The target is a bacterial nucleotidyltransferase family protein.

Target sequence: MKLTREYVLEQLEQHAEELRAFGVTRIGLFGSVARGEASEDSDLDFVIELKEYTSDAFFDTAFFLEDLFGCKVDIGTIRSIRPELKDQILSEAVYAETI

Starting nanobody, numbered sequentially rather than by an antibody scheme: QVQLVESGGGLVQAGGSLRLSCAASGRTYSIYDVGWFRQAQGKEREFVATISMIDDSTYYTNSVKGRFTISRDDATNTVYLQMNSLKPEDTAIYYCAALVTKLNEDTGLLVYTAYWGQGTQVTVSS

The predicted pose of the binder on its target:
């Protein structure tokens, strides 16, 4: 199944409480799916903020998103974005509003 | 790419011990953390323990503290979960997971990707 930006964002909104339970305080979609350029083989690319940056929070978030969308996910953090890439990533990313 | 294979599961009586192994292969130098998770029938998968491949720091969920020990052997790229004083409530499929760093080819952003093993069953009889 080909994932759309609208579907992905809708699912994030519907599962906001679960994401908050892992400590996620912001989550945005970027990359090919956010640009409308995804194929059936595309990974999902997320940028997140966590209340506390711990291994279990990363694993729980990754596992949850992979199970929800049925594909491999890549997770970056806003605090780790290199300054020269920040404007590009932030202008491309589409954030879930209810987290 | 990273592949993970769990072993060491089985049937054990309450109070007994098991040692689970997670053998990693592929591009193992990019592994940042390794963890153990478990899923009992009808329940969500839950965190059990992690170890940092950078500084060997460990972290455990409260229900296993003092009974389970996570450790690693760099020579064999293997992570272990020593499980002592097992209880029926520990019955679950145990999954090994690795948190791997990579560069996103579209953006050059350093991101994390999780790789999972297929799991090994642990059954603790009363």
């Amino acid at each position: 199944m080909k994932l759309t930006r609208e579907y992905v964002l809708e699912q994030l909104e519907q599962h906001a409480e679960e994401l908050r339970a892992f400590g996620v305080t912001r989550i945005g979609l970027f990359g090919s799916v956010a640009r409308g350029e995804a194929s059936e083989d595309s990974d999902l690319d997320f940028v997140i903020e966590l209340k506390e940056y711990t291994s279990d929070a990363f694993f729980d978030t990754a596992f949850f998103l992979e199970d929800l969308f049925g594909c491999k996910v890549d997770i970056g953090t806003i605090r780790s974005i290199r300054p020269e890439l920040k404007d590009q990533i932030l202008s491309e990313a589409v954030y879930a509003e209810t987290i | 790419q990273v592949q993970l294979v769990e072993s060491g599961g089985g049937l054990v009586q309450a109070g007994g011990s098991l040692r689970l192994s997670c053998a990693a292969s592929g591009r193992t130098y990019s592994i940042y953390d390794v963890g153990w998770f478990r899923q009992a029938q009808g329940k969500e998968r839950e965190f059990v323990a992690t170890i940092s491949m950078i500084d060997d720091s460990t972290y455990y969920t409260n229900s296993v503290k003092g009974r389970f020990t996570i450790s690693r052997d760099d020579a064999t790229n293997t992570v272990y979960l020593q499980m002592n004083s097992l209880k029926p409530e520990d019955t679950a499929i145990y999954y090994c997971a690795a948190l791997v760093t990579k560069l996103n080819e579209d953006t050059g952003l350093l991101v994390y990707t999780a790789y999972w093993g297929q799991g090994t069953q642990v059954t603790v009889s009363s």

All structures and outcomes here come from computational prediction, not measurement, and real binding may differ.

## Aspartates in CDR3

Problem: The parent, meaning the best design so far, is the starting nanobody. Its N104 hydrogen-bonds to target D45, and its G108 grazes target L85. What does N104D+G108D do?

Solution: The mutant performs about as well in silico, so the parent stays. D108 forms a salt bridge with target R82, but D104 sits near the like charges of target D45 and D74, and binder K102 loses its bridge to target D43. Gain and loss may cancel.

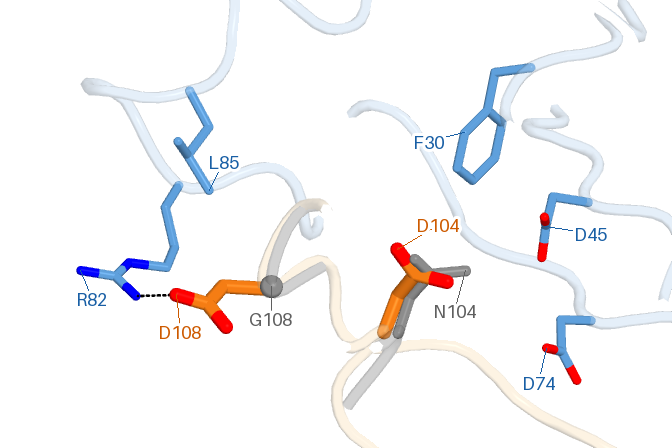
N104D+G108D near target D45, D74, R82 and L85, with old side chains gray, new ones orange and target residues blue. The close-ups each come from a single predicted structure, whose polar contacts are dashed; some don't hold up in repeat predictions, and the text doesn't count them.

## Two aromatics and a glycine

Problem: In CDR3, L99 packs against target F58 and F59, G108 brushes target L85, and A114 makes a backbone hydrogen bond to target K72. How does L99Y+G108F+A114G fare?

Solution: It is a far poorer predicted binder, with no reliable placement on the target. Tyrosine may fit badly against the phenylalanines, and glycine may loosen the loop, but these effects cannot be separated.

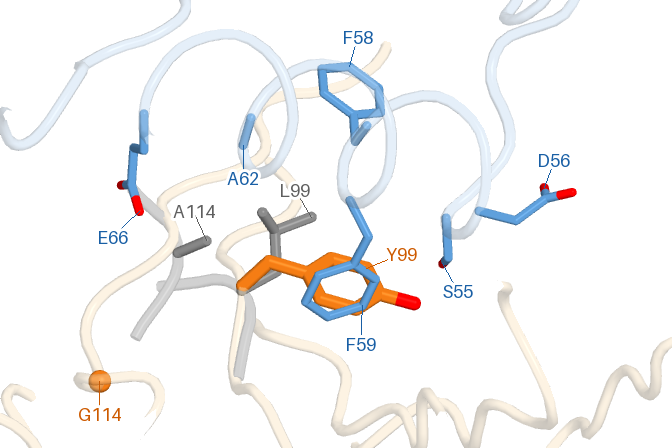
L99Y and A114G, laid onto the parent's pose, near target F58, F59 and A62.

## Larger hydrophobics at 97 and 113

Problem: A97, at the base of CDR3, rests on target F59, while T113 skims target K72, V73 and D74. What follows from A97L+T113I?

Solution: The mutant underperforms badly in silico, and its binding mode is uncertain. Leucine could crowd F59, or isoleucine could be ill suited to its charged neighbors.

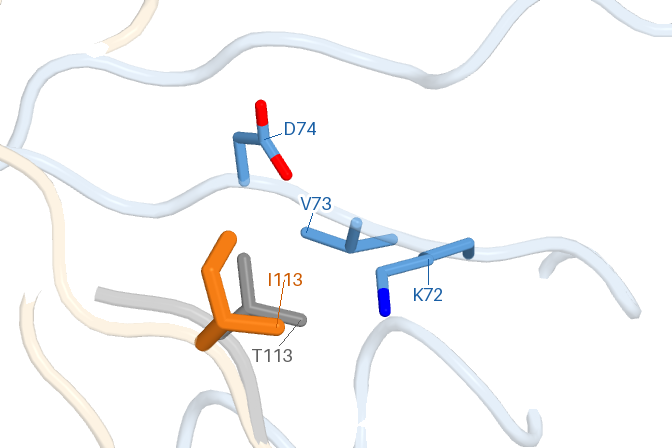
T113I beside target K72, V73 and D74.

## Moving a lysine

Problem: K102 forms salt bridges with target D43 and D74, N104 hydrogen-bonds to target D45, and T113 lies lightly against target K72 to D74. What is the effect of K102N+N104W+T113K?

Solution: Predicted binding is essentially unchanged, and the parent is kept. N102 makes no lasting contact, but K113 takes over both bridges, suggesting that either position can supply the charge. W104 packs against target F30 and D45, while several contacts disappear, including the bridge from binder D106 to target R35.

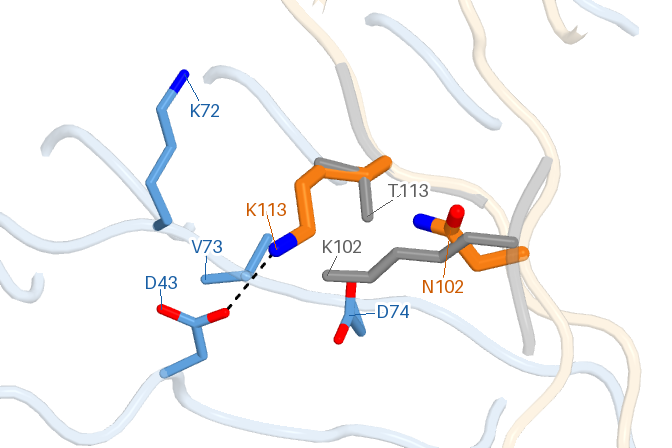
T113K and K102N near target D43, K72, V73 and D74.

## Neutral polar side chains

Problem: A97 touches target F59, and D106 pairs with target R35 while lying near the like charge of target D45. How does A97T+D106N compare?

Solution: The two are about level in silico, so neither substitution is kept. T97 reaches target F59 and F63, and binder R45 gains a bridge to target D67, though binder D33 loses packing. N106 gives up both the attraction and the repulsion, possibly an even trade.

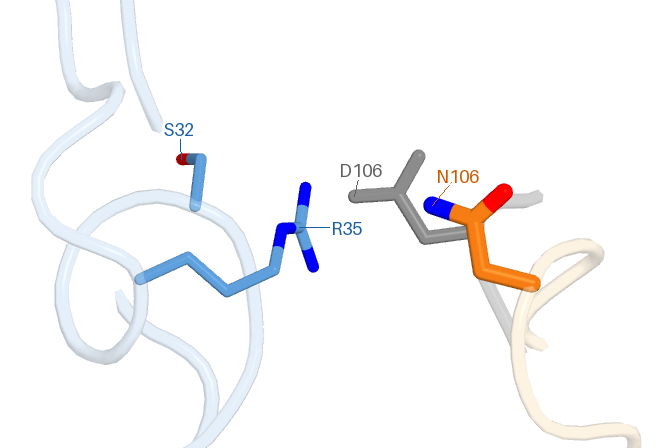
D106N near target S32 and R35.

## Methionine and asparagine

Problem: L109 nestles among target F30, I81 and I89. Y112 packs against target F58 and shares a backbone hydrogen bond with target I75. What happens with L109M+Y112N?

Solution: This mutant is a poorer predicted binder. M109 keeps the leucine's partners and adds target G76, while N112 retains the backbone bond but loses F58. The missing ring is the likelier cost, although neither substitution is tested alone.

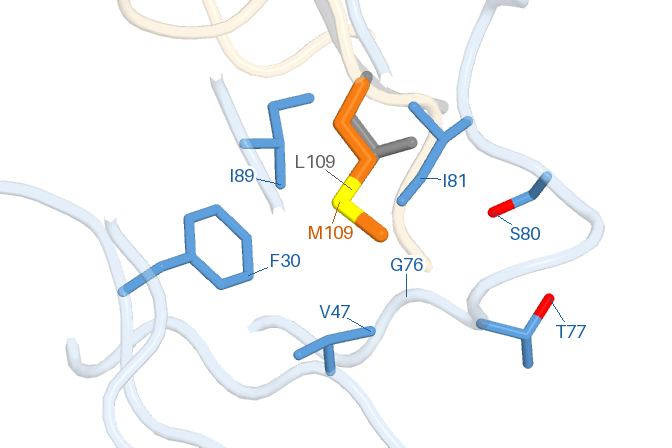
L109M among target F30, G76, I81 and I89.

## Positions 50, 97, 99 and 107

Problem: T50 in CDR2 contacts target S55 and F59. In CDR3, A97 meets target F59, L99 meets target F58 and F59, and T107 meets target F30. What comes of T50L+A97V+L99D+T107W?

Solution: It underperforms the parent by a wide margin in silico, without a dependable pose. Placing a carboxylate against phenylalanines is a plausible cause, though any of the enlarged side chains could also clash.

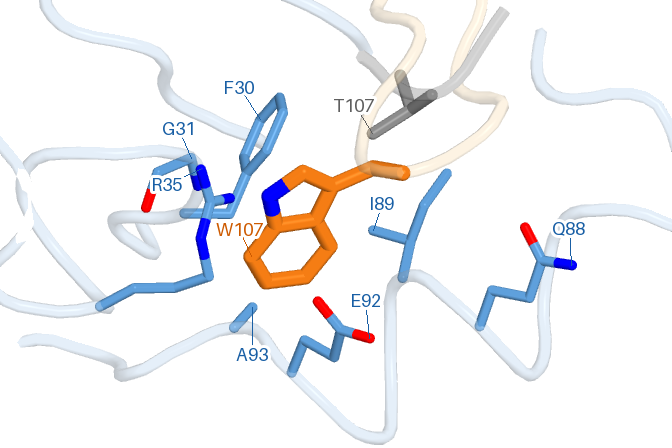
T107W near target F30, R35, Q88 and I89.

## Tryptophan and glutamate

Problem: Neither M53 in CDR2 nor T101 in CDR3 has a stable contact with the target. What does M53W+T101E do?

Solution: The mutant outperforms the parent in silico and replaces it. Neither new residue engages the target steadily, and packing is lost between binder D33 and target F59 and between binder V111 and target G76. The contacts do not explain the gain.

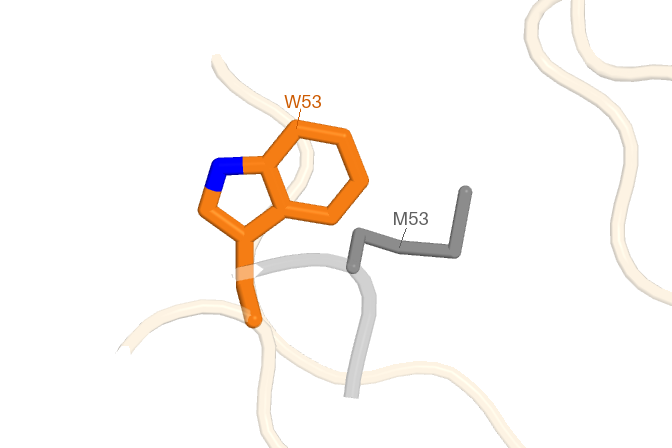
M53W, with no target residue close enough to be drawn.

## Threonine, histidine and arginine

Problem: D33 in CDR1 hydrogen-bonds to target S55, N104 does so to target D45, and V111 lies against target D74 and I75. How does D33T+N104H+V111R perform?

Solution: It is a poorer predicted binder. R111 bridges to target D45 and D74 but leaves I75. T33 packs against target S55 and F59 without the hydrogen bond, H104 makes no steady contact, and binder L109 loses target I89. The new bridges apparently do not repay these losses.

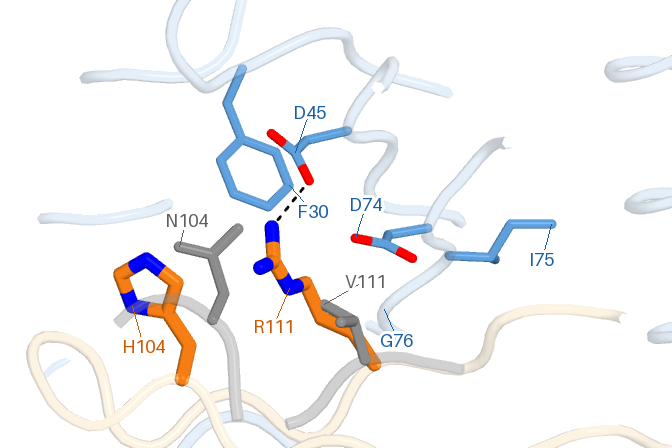
V111R and N104H near target D45, D74 and I75.

## The end of CDR3

Problem: A114 bonds through its backbone to target K72, which Y115 only brushes. What is the result of A114Y+Y115T?

Solution: The mutant underperforms heavily in silico and cannot be placed with confidence. Tyrosine may be too bulky beside the target helix bearing F59 and F63, or Y115 may help support the loop.

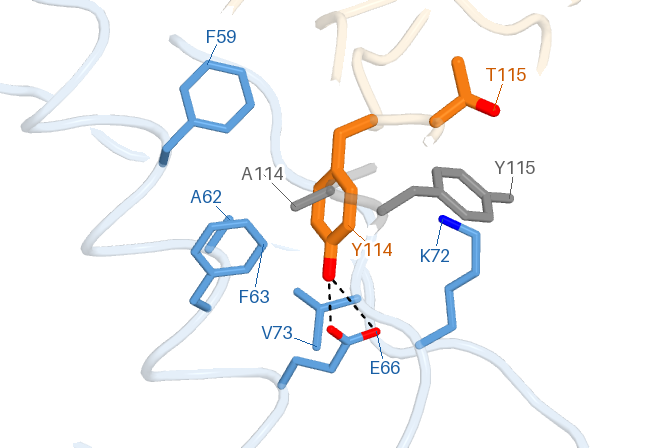
A114Y+Y115T near target F59, A62, F63, E66 and K72.

## Polar residues in CDR1 and CDR3

Problem: G35 in CDR1 grazes target F59, D106 bridges to target R35, and L109 packs against target F30 and I89. How does G35D+D106N+L109S fare?

Solution: This is a much poorer predicted binder, with no trustworthy pose. D106N was tolerated alongside A97T, so suspicion falls on the charge introduced beside F59 and the loss of the hydrophobic leucine.

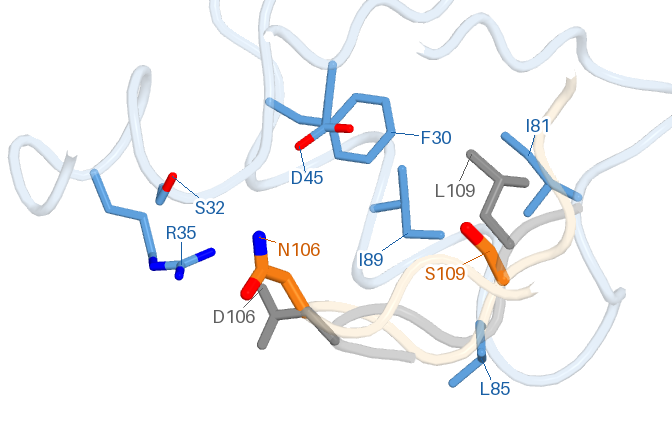
D106N and L109S near target F30, R35, I81 and I89.

## Two lysines and a leucine

Problem: In CDR1, Y32 has no steady target partner and D33 hydrogen-bonds to target S55. A114 makes its backbone bond to target K72. What does Y32K+D33K+A114L bring?

Solution: The mutant far outperforms the parent in silico, and all three substitutions carry forward. L114 keeps the backbone bond and packs against target F59, A62, F63 and E66, apparently filling space that alanine left empty. K33 forms a salt bridge with target D56 and lies along target S55 and F59, while K32 makes no stable contact. Better packing and charge matching probably both contribute, outweighing contacts lost at binder F47, T50 and A97.

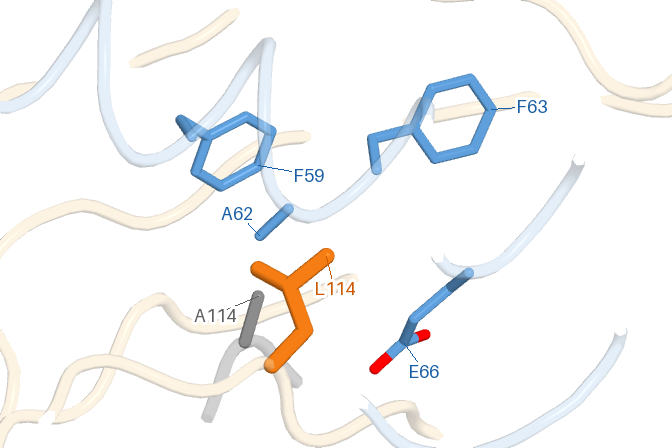
A114L against target F59, A62, F63 and E66.

## Exchanging ring and branch

Problem: Y112 contacts target F58 and the backbone of target I75, and L114 covers target F59, A62, F63 and E66. What happens with Y112L+L114F?

Solution: A far poorer predicted binder results. L112 keeps both partners, but F114 loses E66, and binder L99 no longer packs against target S55. These modest changes hardly explain so large a drop, though side-chain shape may matter at both sites.

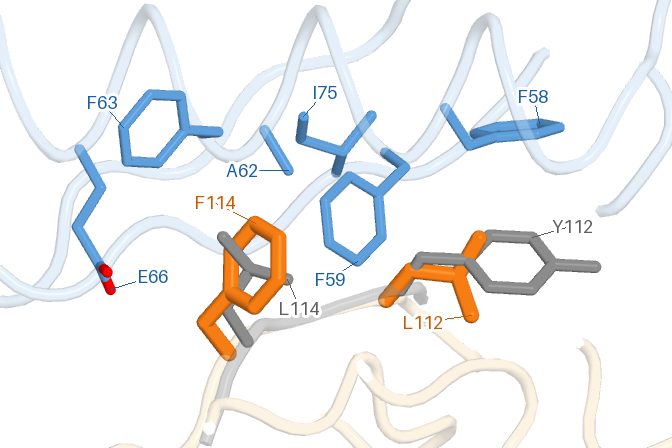
L114F+Y112L near target F58, F59, A62, F63, E66 and I75.

## Proline, serine and tyrosine

Problem: D106 now lacks a steady partner, T107 touches target F30, and L114 sits against the target helix from F59 to E66. How does D106P+T107S+L114Y compare?

Solution: It underperforms severely in silico, and no convincing complex emerges. Tyrosine at 114 is again a suspect, but proline could also distort CDR3.

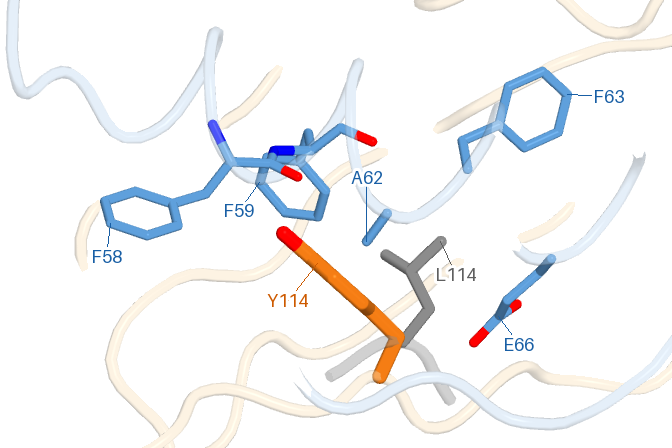
L114Y near target F58, F59, A62, F63 and E66.

## Asparagine, methionine and histidine

Problem: L99 packs against target S55, F58 and F59, T107 against target F30, and Y112 against target F58. What is the effect of L99N+T107M+Y112H?

Solution: The mutant is a much poorer predicted binder. M107 and H112 preserve the old contacts, but N99 only skims S55 and F58, and binder L109 loses F30. Reduced hydrophobic cover over the target's phenylalanines is the likely cost.

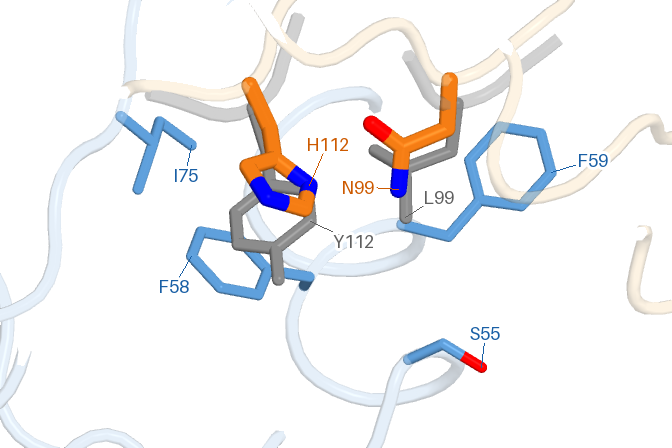
Y112H and L99N near target S55, F58, F59 and I75.

## The leucines at 99 and 114

Problem: L99 contacts target S55, F58 and F59, and L114 contacts target F59, A62, F63 and E66. What does L99R+L114Y do?

Solution: In silico, it underperforms by a long way. R99 retains only F59. Y114 shifts toward target F58 and I75, leaving F63 and E66, and binder K33 loses its bridge to target D56. The larger side chains seem to disturb the fit along the helix.

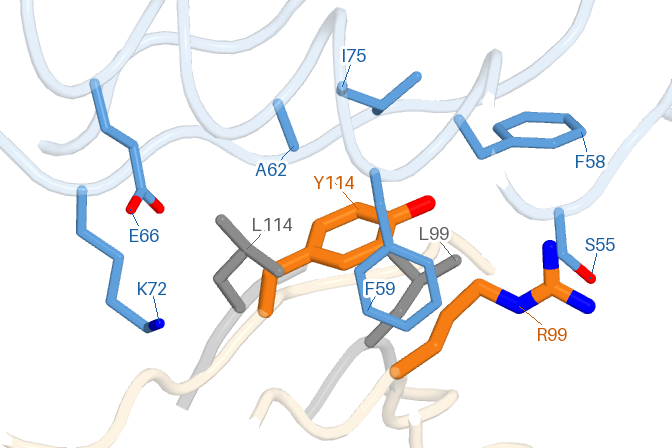
L114Y+L99R near target S55, F58, F59, A62, E66 and I75.

## Glycine, tryptophan and two arginines

Problem: K102 forms a salt bridge with target D74, whereas S52 in CDR2 and L103 and D106 in CDR3 have no steady target contacts. How does S52G+K102W+L103R+D106R fare?

Solution: It is a better predicted binder and becomes the parent. W102 just reaches D74, R103 grazes target I81, and G52 and R106 have no stable partners. The loop appears to resettle: T107 moves from target F30 to I89, L109 gains target I78, and L110 forms a backbone hydrogen bond with target T77, while N104 loses its hydrogen bonds. This shift, or added positive charge facing an acidic target, may explain the gain.

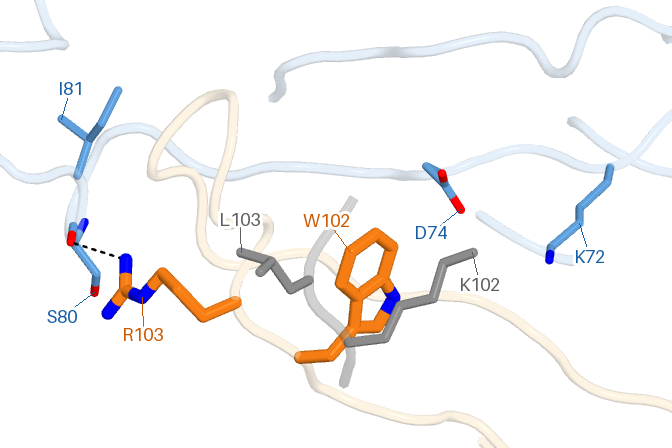
K102W and L103R near target K72, D74, S80 and I81.

## Positions 106, 107 and 113

Problem: R106 has no steady partner, T107 packs against target I89, and T113 rests on target K72 and hydrogen-bonds to target D74. What comes of R106Y+T107S+T113K?

Solution: The mutant greatly underperforms in silico. K113 bridges to target D43 and D74, but Y106 only brushes target L85, and S107 loosens its hold on I89. Since K113 was tolerated earlier, the cost may lie at 106 or 107, or depend on the resettled loop.

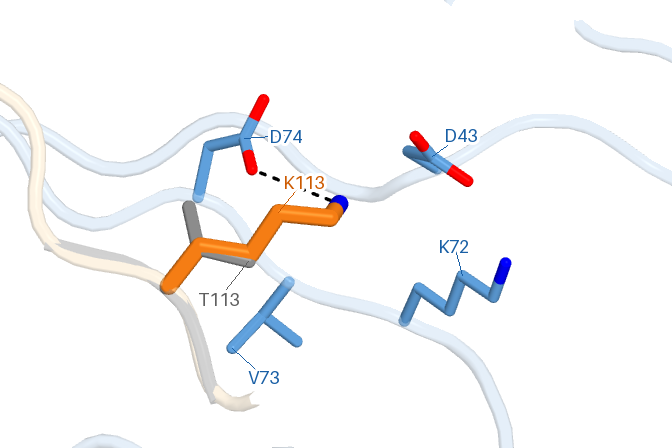
T113K near target D43, K72, V73 and D74.

## What the predictions favor

The best design overall combines M53W+T101E, Y32K+D33K+A114L and S52G+K102W+L103R+D106R. It is a far better predicted binder than the starting nanobody, with a confidently modelled interface.

Final sequence: QVQLVESGGGLVQAGGSLRLSCAASGRTYSIKKVGWFRQAQGKEREFVATIGWIDDSTYYTNSVKGRFTISRDDATNTVYLQMNSLKPEDTAIYYCAALVEWRNERTGLLVYTLYWGQGTQVTVSS

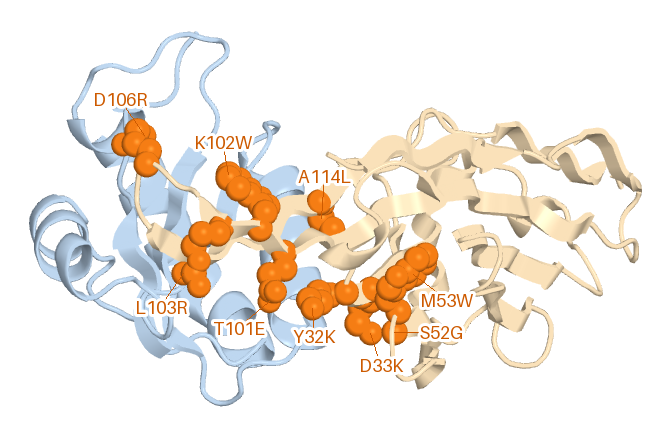
The final complex, with the target pale blue, the binder pale orange and side chains that differ from the start as orange spheres.

The predictions favor close hydrophobic packing on the target helix carrying F58, F59, A62 and F63. Leucines at binder positions 99 and 114 and tyrosine at 112 provide it, supported by T50 and framework residues F37, R45 and W116. Lysine at binder position 33 suits target D56 at the edge of this patch.

CDR3 also follows the target's strand, with backbone hydrogen bonds from binder L110 to target T77 and from binder Y112 to target I75, and a hydrogen bond from binder T113 to target D74. Binder position 109 appears to need a hydrophobic side chain for target F30, I78 and I89, with binder T107 alongside.

The results argue against polar, charged or aromatic replacements at binder position 99, rings at 114, replacing Y112, and crowding target F59 from binder positions 35 or 97. Extra salt bridges around target D43, D45 and D74 bring no evident predicted gain. Because every mutant combines substitutions, these preferences remain inferences.